Engineer: The target is a DUF6922 domain-containing protein from Chloroflexota: MSPTANTAGEAAPPDDDLPLTPNGIPVSLRPCFQEYTLEKLDPERDAFTVIERTLARGNRRELRWLFARYGRERLAEWVRQAGWYLLPKRRFHLWRAYFDIHDYRRNPLGHGVWPY

The starting nanobody, numbered sequentially like the target: QVKLEESGGGLVQAGRSLRLSCAASEHLFRFPAMGWFRQAPGKERESVAVIIGSGGITSYADSVKGRFTISRDNAKKTLYLQMNSLKPEDTAVYYCAANTDFIKKKTSWGQGTQVTVSS

The two are predicted to dock like this:
Amino acid sequence: MSPTANTAGEAAPPDDDLPLTPNGIPVSLRPCFQEYTLEKLDPERDAFTVIERTLARGNRRELRWLFARYGRERLAEWVRQAGWYLLPKRRFHLWRAYFDIHDYRRNPLGHGVWPY
Amino acid sequence: QVKLEESGGGLVQAGRSLRLSCAASEHLFRFPAMGWFRQAPGKERESVAVIIGSGGITSYADSVKGRFTISRDNAKKTLYLQMNSLKPEDTAVYYCAANTDFIKKKTSWGQGTQVTVSS
């Protein structure tokens, strides 16, 4: 069997020291999803909400997982497009500085278009 | 593929109320945004009301603020538009929409429901 990594880059799970649900969501995120069954979250289908709540309230290990799973560019774009409206003010400014974001969306309803 | 089905439209006198419903085939929790849009004859489709994020931040077109209320019931997988103090200029086909990919700007649309407001 070839040692070429079949798991590289696809479901990008973090190191073994962070327990995950069968679908690949950190079990420690359960308090952030109390109105929903954590095991039913899918990291790609539910990416928007997983990113939202982990950037808002995640600890260091959960954030490390988040960056490994979605990548810096996808997270920066999420902050650029949604962070102003959806993140706590202090968290939004932390992430805006971290990603060096200067232009970000402030208007959820554009003229004649979706808010994104 | 998400399916959306509107209901509750009809003919109503100005000053009265209607409530539109949009039944979704999936839990609403997972959509970055859902909303109501409308299109009157000969006009472009316009945004009416949007509900954004898991916390339910709402935004409204200026023409409907104070009269229309967007809400959702996650248990029933249903989005609502409460339309009070209806005016003839509210006459349009109303569409339910769900954003299914915030970054790629993908949208699923319902079939639409006619609202006609008479004087």

Every statement about binding here is inferred from predicted structures, and nothing is measured.

Engineer: In round 1, do the binder mutations Phe29Leu and Pro32Arg strengthen or weaken the complex?

Analyst: They are predicted to weaken it, so the starting design remains the incumbent. In CDR1, Phe29 lies against target Phe33, Tyr36, Leu41 and Thr49, while the smaller leucine packs only against Tyr36. Arg32 keeps proline's contact with target Phe48 and bonds to the Pro115 backbone, but binder Arg30 loses its salt bridge to target Asp46. Either mutation could be responsible.

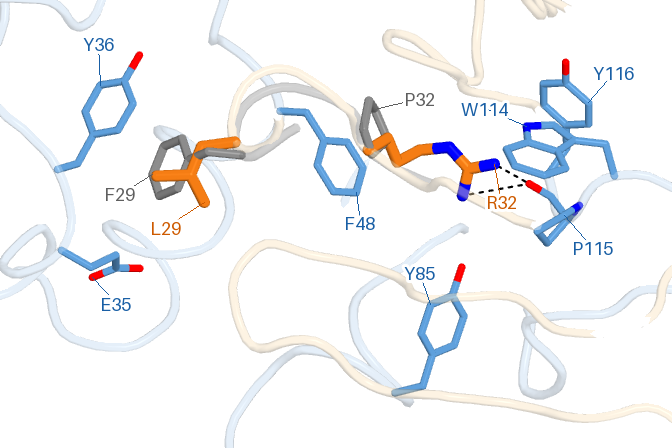
Phe29Leu and Pro32Arg near target Tyr36, Phe48 and Pro115, with old side chains gray, new ones orange and target residues blue. Here and below, any dashes link polar atoms that lie close in one sampled model; a bond that most other predictions lack is treated as absent in the text.

Engineer: Do Asn99Phe and Phe102Trp improve affinity in round 2?

Analyst: Yes, predicted affinity improves, and both carry forward. In CDR3, position 99 trades target Trp114 for Tyr116. Trp102 keeps target Phe48, exchanging Gln81, Ala82 and Tyr116 for Glu77 and Trp78. Larger rings plausibly suit this aromatic surface, though neither mutation is tested alone.

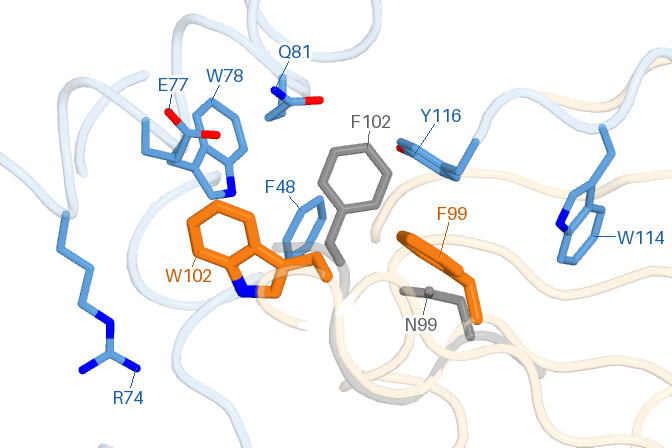
Asn99Phe and Phe102Trp with target Phe48, Trp78, Trp114 and Tyr116.

Engineer: Should round 3's Glu26Asp, His27Tyr, Gly35Met and Phe99Ser bind worse than the incumbent?

Analyst: Yes, far worse in the prediction. The shorter Asp26 loses glutamate's salt bridge to target Arg45, Tyr27 finds no steady partner, and Met35 only grazes target Pro115. Ser99 replaces packing on target Tyr116 with a hydrogen bond to Trp114. The binder also shifts, which makes blame hard to assign.

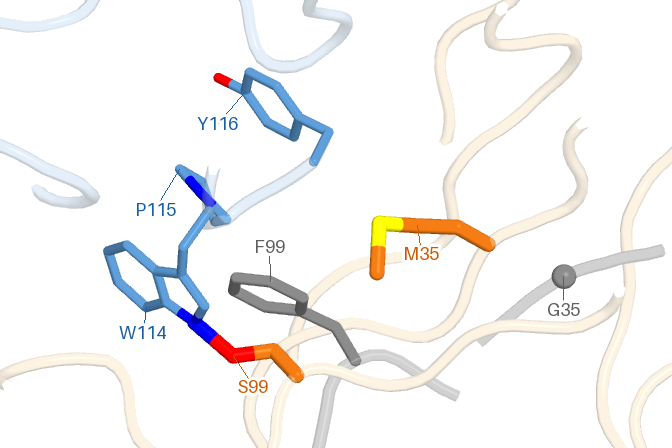
Phe99Ser and Gly35Met beside target Trp114, Pro115 and Tyr116.

Engineer: Does binding survive Ser54Asp and Ser59Pro intact in round 4?

Analyst: No, it is predicted to weaken greatly, with no reliable placement of the binder. In the incumbent's CDR2, Ser54 hydrogen-bonds to target Glu52 and Arg53, and Ser59 to the target backbone from Gly110 to Gly112. Aspartate might repel Glu52, and proline lacks serine's hydroxyl, but both explanations are conjecture.

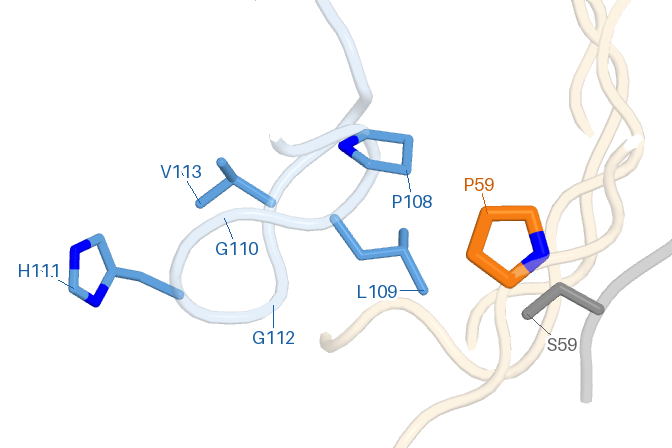
Ser59Pro beside the target loop from Pro108 to Val113.

Engineer: Tighter or looser after round 5's Leu28Ile, Gly55Val, Ile57Val and Ile103Tyr?

Analyst: Tighter, as modelled, and all four join the incumbent. Val55 and Val57 settle against target Leu86, where their predecessors had at most a glancing contact, and Val55's backbone bonds to target Glu52. Tyr103 reaches target Ala47 and Arg74, where isoleucine had no steady partner. Position 28 stays unengaged. Covering the hydrophobic Leu86 may help, but the binder shifts too.

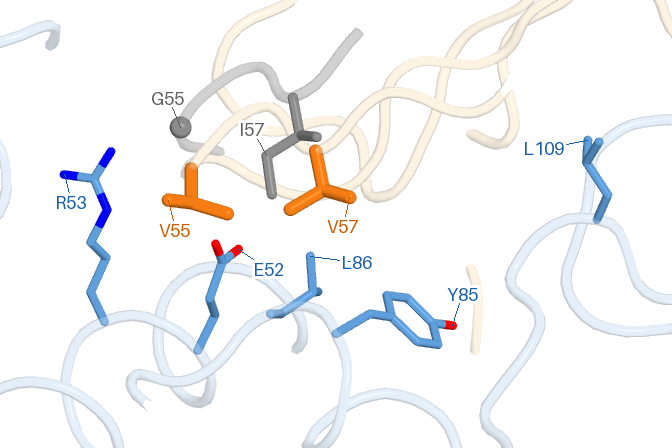
Gly55Val and Ile57Val with target Glu52, Tyr85 and Leu86.

Engineer: Give me a call on round 6, Val50Thr and Thr107Arg: keep, cut or indifferent?

Analyst: Cut; predicted binding worsens. Val50 in CDR2 touches target Leu109 and Trp114, while threonine holds only Leu109. In CDR3, Arg107 rests on target Pro115, which threonine merely brushes. A hydroxyl and a charge may be poor matches for this largely nonpolar loop.

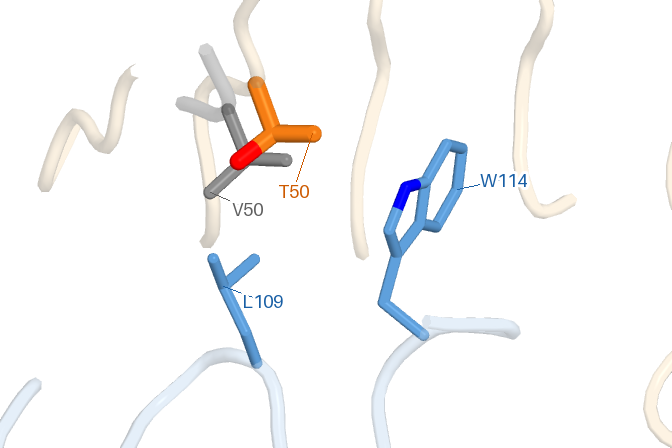
Val50Thr beside target Leu109 and Trp114.

Engineer: Round 7 pairs Val50Thr with Ile52Gln. Is the complex stronger or weaker?

Analyst: Weaker, by the prediction. Thr50 now touches target Gly112 and Trp114 but loses Leu109. Ile52 spans target Tyr85, Leu86 and Pro108, whereas glutamine keeps only Tyr85, adding a hydrogen bond to it. That bond apparently cannot repay the lost hydrophobic packing.

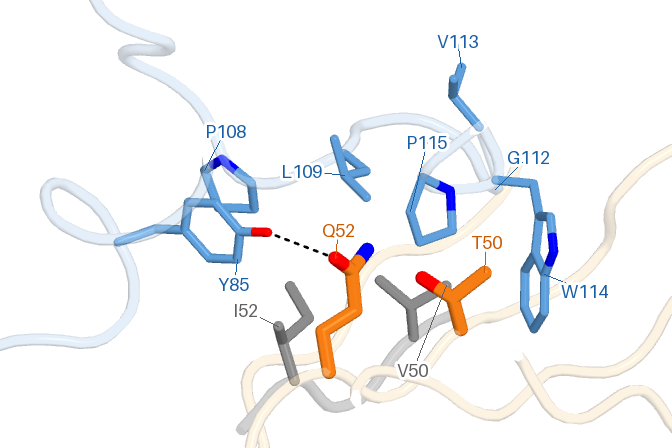
Ile52Gln and Val50Thr with target Tyr85, Pro108, Leu109 and Trp114.

Engineer: Does affinity improve with Ile51Asn, Ile52Leu, Ser54Thr and Tyr103Thr in round 8?

Analyst: No, predicted affinity drops sharply, and the binder has no trustworthy position. The mutations disturb Ile52's packing, Ser54's hydrogen bonds and Tyr103's contact with target Arg74 together. Ile51 has no steady target contact and may support the nanobody's own fold. With no new contacts to read, the cause stays open.

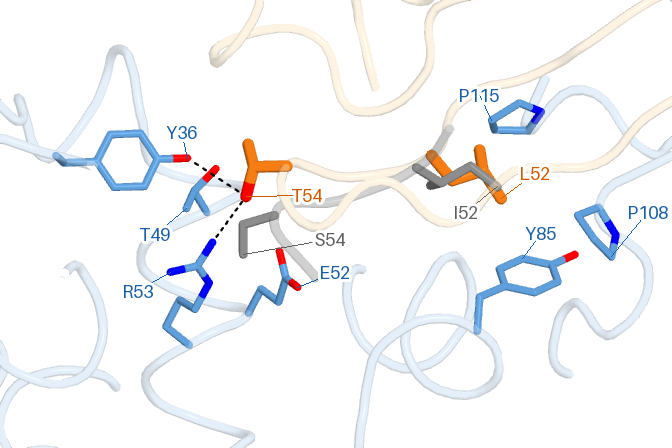
Ile52Leu and Ser54Thr with target Glu52, Arg53, Tyr85 and Pro108.

Engineer: Should the round 9 variant, Ser54Arg and Phe99Leu, bind worse than the incumbent?

Analyst: Yes, it is expected to. Arg54 gains a salt bridge to target Glu35 and touches Tyr36, but abandons serine's bonds to Glu52 and Arg53. The incumbent's Phe99 now covers target Val113, Trp114 and Pro115, and leucine retains only Trp114. The salt bridge seems insufficient compensation.

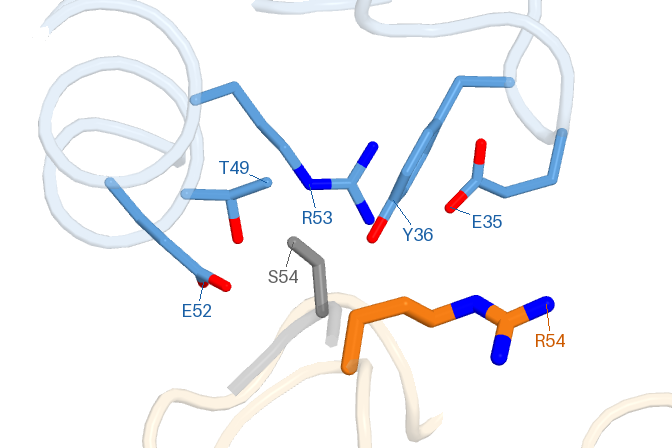
Ser54Arg among target Glu35, Tyr36, Glu52 and Arg53.

Engineer: Does binding come through round 10's His27Arg, Ile52Tyr, Ala98Asp and Tyr103Trp intact?

Analyst: No, the computed loss is large. Arg27 gives up histidine's packing on target Tyr36, and the previously unengaged position 98 brings a negative charge just within reach of target Trp114. Tyr52 trades target Pro108 for Phe48 and Ala82, while Trp103 trades Ala47 for Glu77. Binder Phe29 also loses several partners, so the added bulk may unseat CDR1.

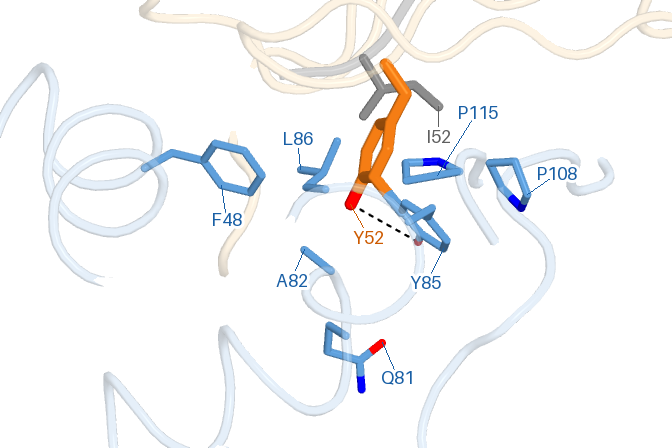
Ile52Tyr with target Phe48, Ala82, Tyr85, Leu86 and Pro108.

Engineer: Round 11 has Phe29Leu, Arg30Gly, Phe99Asn and Thr107Val. Tighter or looser?

Analyst: Looser, in the prediction. Leu29 narrows a broad contact to target Tyr36, adding a backbone hydrogen bond there. Gly30 forfeits arginine's salt bridge to target Asp46 and its packing on Arg45. Asn99 touches target Trp114 and Tyr116 but leaves Val113 and Pro115, while Val107 firms up against Trp114. This round alone cannot separate the four.

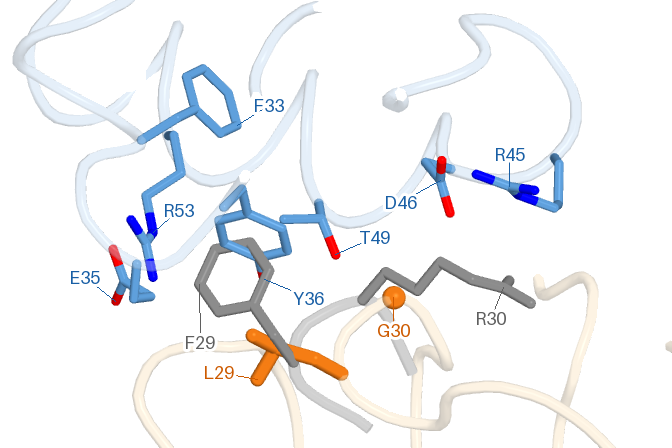
Phe29Leu and Arg30Gly with target Tyr36, Arg45 and Asp46.

Engineer: Keep, cut or indifferent on Ser54Tyr and Phe99Met in round 12?

Analyst: Cut; modelled binding worsens. Tyr54 lies against target Glu35 and Arg53 and keeps the backbone bond to Glu52, but serine's side-chain bonds disappear. Met99, like leucine, holds only target Trp114. I infer that a small hydroxyl fits 54 and a ring fits 99, although both change together.

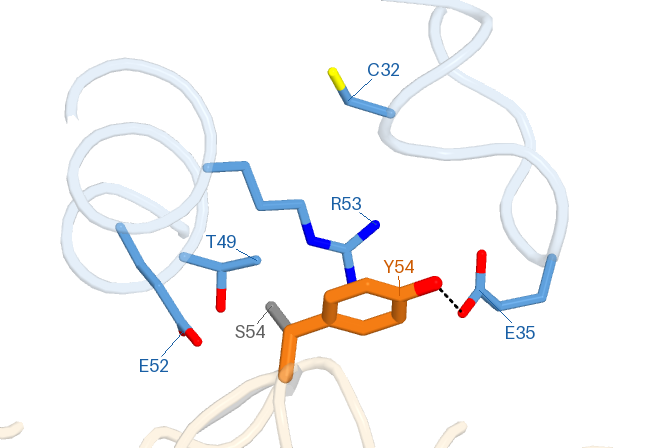
Ser54Tyr beside target Glu35, Glu52 and Arg53.

Engineer: Do Phe29Trp, Arg30Lys, Gly53Arg and Phe99Leu strengthen or weaken the complex in round 13?

Analyst: They are predicted to weaken it severely. Trp29 keeps only target Tyr36, and Leu99 only Trp114. Lys30 hardly reaches target Asp46, so retaining the charge does not preserve the salt bridge here. Where glycine sits loosely, the binder's new Arg53 pairs with target Glu52 but crowds the like-charged target Arg53, and binder Ser54 loses bonds to both.

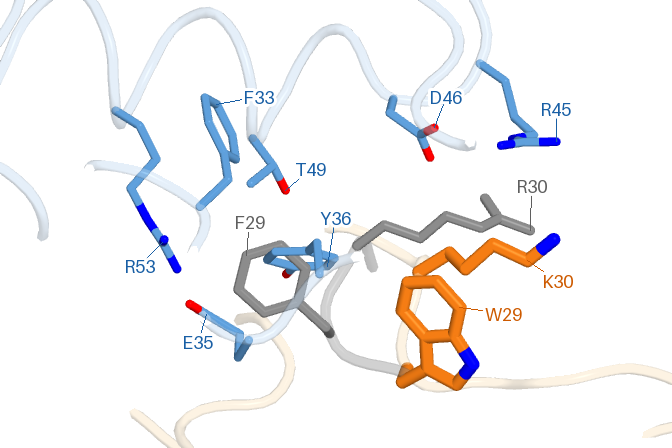
Arg30Lys and Phe29Trp with target Tyr36, Arg45 and Asp46.

Engineer: Do round 14's Pro32Arg and Ala33Val improve affinity?

Analyst: No, predicted affinity falls steeply. Arg32 loses proline's contact with target Phe48 and finds no steady replacement. Val33 keeps alanine's contact with target Trp114 and adds Phe48, yet binder His27 and Phe29 lose packing. This stretch of CDR1 may have little room for larger side chains.

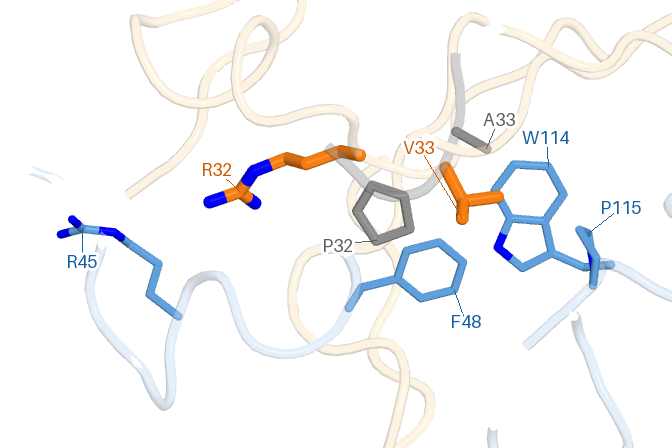
Pro32Arg and Ala33Val with target Phe48 and Trp114.

Engineer: Should Pro32Ala with Gly53Ala, round 15, bind worse than the incumbent?

Analyst: Yes, much worse as computed. Ala32 still touches target Phe48, but Ala53 loses glycine's light contacts with target Phe48, Glu52 and Leu86. The binder moves, and its His27 and Phe29 again lose partners.

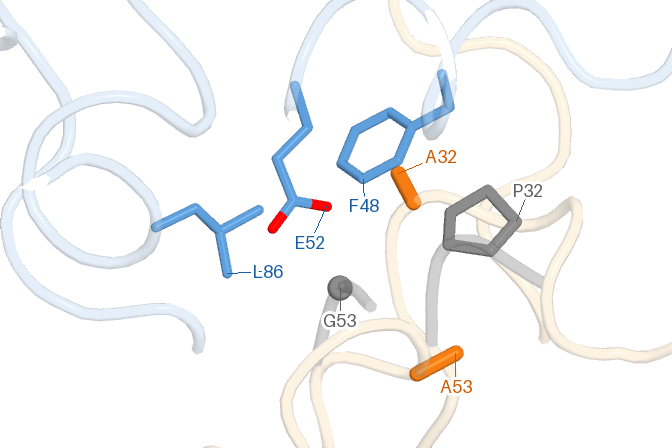
Pro32Ala and Gly53Ala with target Phe48, Glu52 and Leu86.

Engineer: Does binding survive Pro32Ala and Ser59Thr intact in round 16?

Analyst: Yes, predicted binding is about the same, and the incumbent stays. Ala32 preserves the contact with target Phe48, and Thr59 touches target Leu109 as serine does. Since alanine is tolerated at 32 here, Gly53Ala becomes the likelier cause in round 15. CDR2 may need glycine's small size or backbone freedom.

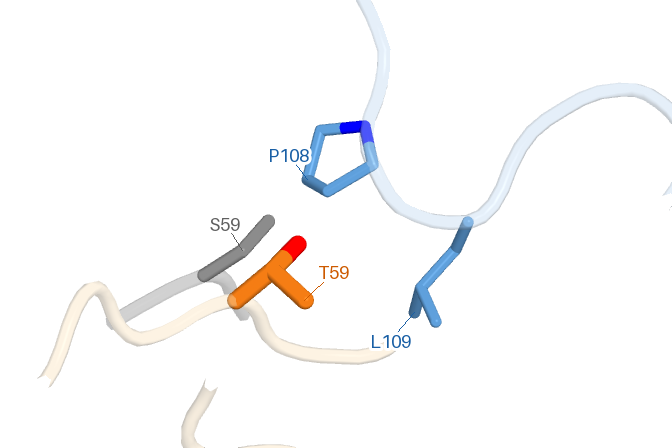
Ser59Thr beside target Pro108 and Leu109.

Engineer: Tighter or looser after His27Trp and Lys105His in round 17?

Analyst: Looser, as predicted. His105 reaches target Tyr116, where lysine has no steady contact. But Trp27 loses histidine's contact with target Tyr36, and binder Phe29 comes away from target Phe33, Thr49 and Arg53. The CDR1 losses may outweigh the CDR3 gain.

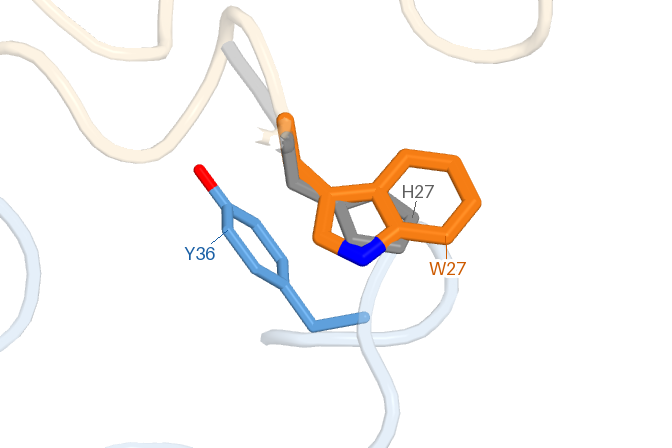
His27Trp near target Tyr36.

Engineer: What is your call on round 18, Phe29Leu and Thr107Val: keep, cut or indifferent?

Analyst: Keep; predicted binding improves, and both carry forward. Val107 packs against target Trp114 and Pro115, which threonine only skims, so exchanging a hydroxyl for a methyl plausibly suits those rings. Leu29 gives up phenylalanine's wider contacts but keeps target Tyr36 and gains a backbone bond to it. Neither earns sole credit. Round 11 contains this same pair, which points to Arg30Gly, Phe99Asn or both for that loss.

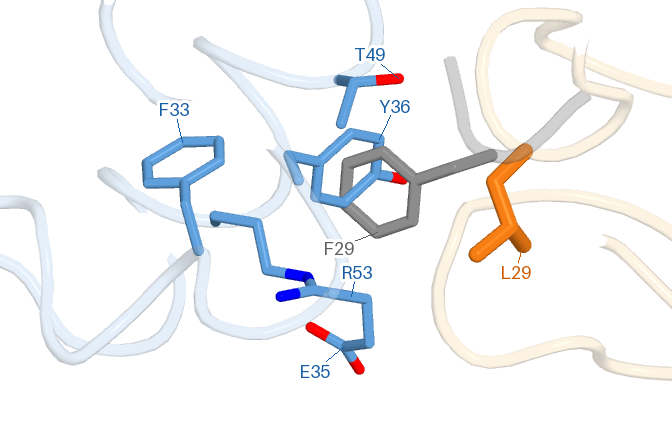
Phe29Leu with target Phe33, Glu35, Tyr36, Thr49 and Arg53.

Engineer: Which design is best overall?

Analyst: The round 18 design, carrying Leu28Ile, Phe29Leu, Gly55Val, Ile57Val, Asn99Phe, Phe102Trp, Ile103Tyr and Thr107Val. It is predicted to bind far better than the start, with a confidently modelled interface.

Its sequence is: QVKLEESGGGLVQAGRSLRLSCAASEHILRFPAMGWFRQAPGKERESVAVIIGSVGVTSYADSVKGRFTISRDNAKKTLYLQMNSLKPEDTAVYYCAAFTDWYKKKVSWGQGTQVTVSS

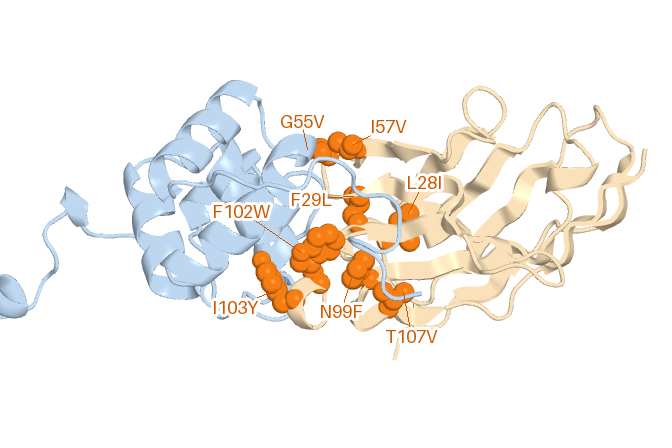
The whole final complex, with the target pale blue, the binder pale orange and side chains that differ from the start as orange spheres.

Engineer: What does this target want from a binder?

Analyst: The predictions favor nonpolar cover for the target loop from Pro108 to Tyr116, especially Trp114. Binder Val50, Phe99 and Val107 supply it, helped by Ala33 and framework Phe37. On the target's helices, they favor aliphatic Ile52 and Val57 against Tyr85 and Leu86, Trp102 against Phe48, and Tyr103 against Arg74.

The favored polar anchors are binder Ser54 bonding to target Glu52 and Arg53, and binder Arg30 pairing with target Asp46. Backbone bonds run from binder Leu29 to target Tyr36 and from binder Val55 to target Glu52.

On the binder, the predictions argue against polar residues at 50 and 52, bulk at 27, 32 and 33, and replacing Arg30, Gly53, Ser54 or Phe99. These mutations all come in groups, so each single-position preference remains an inference.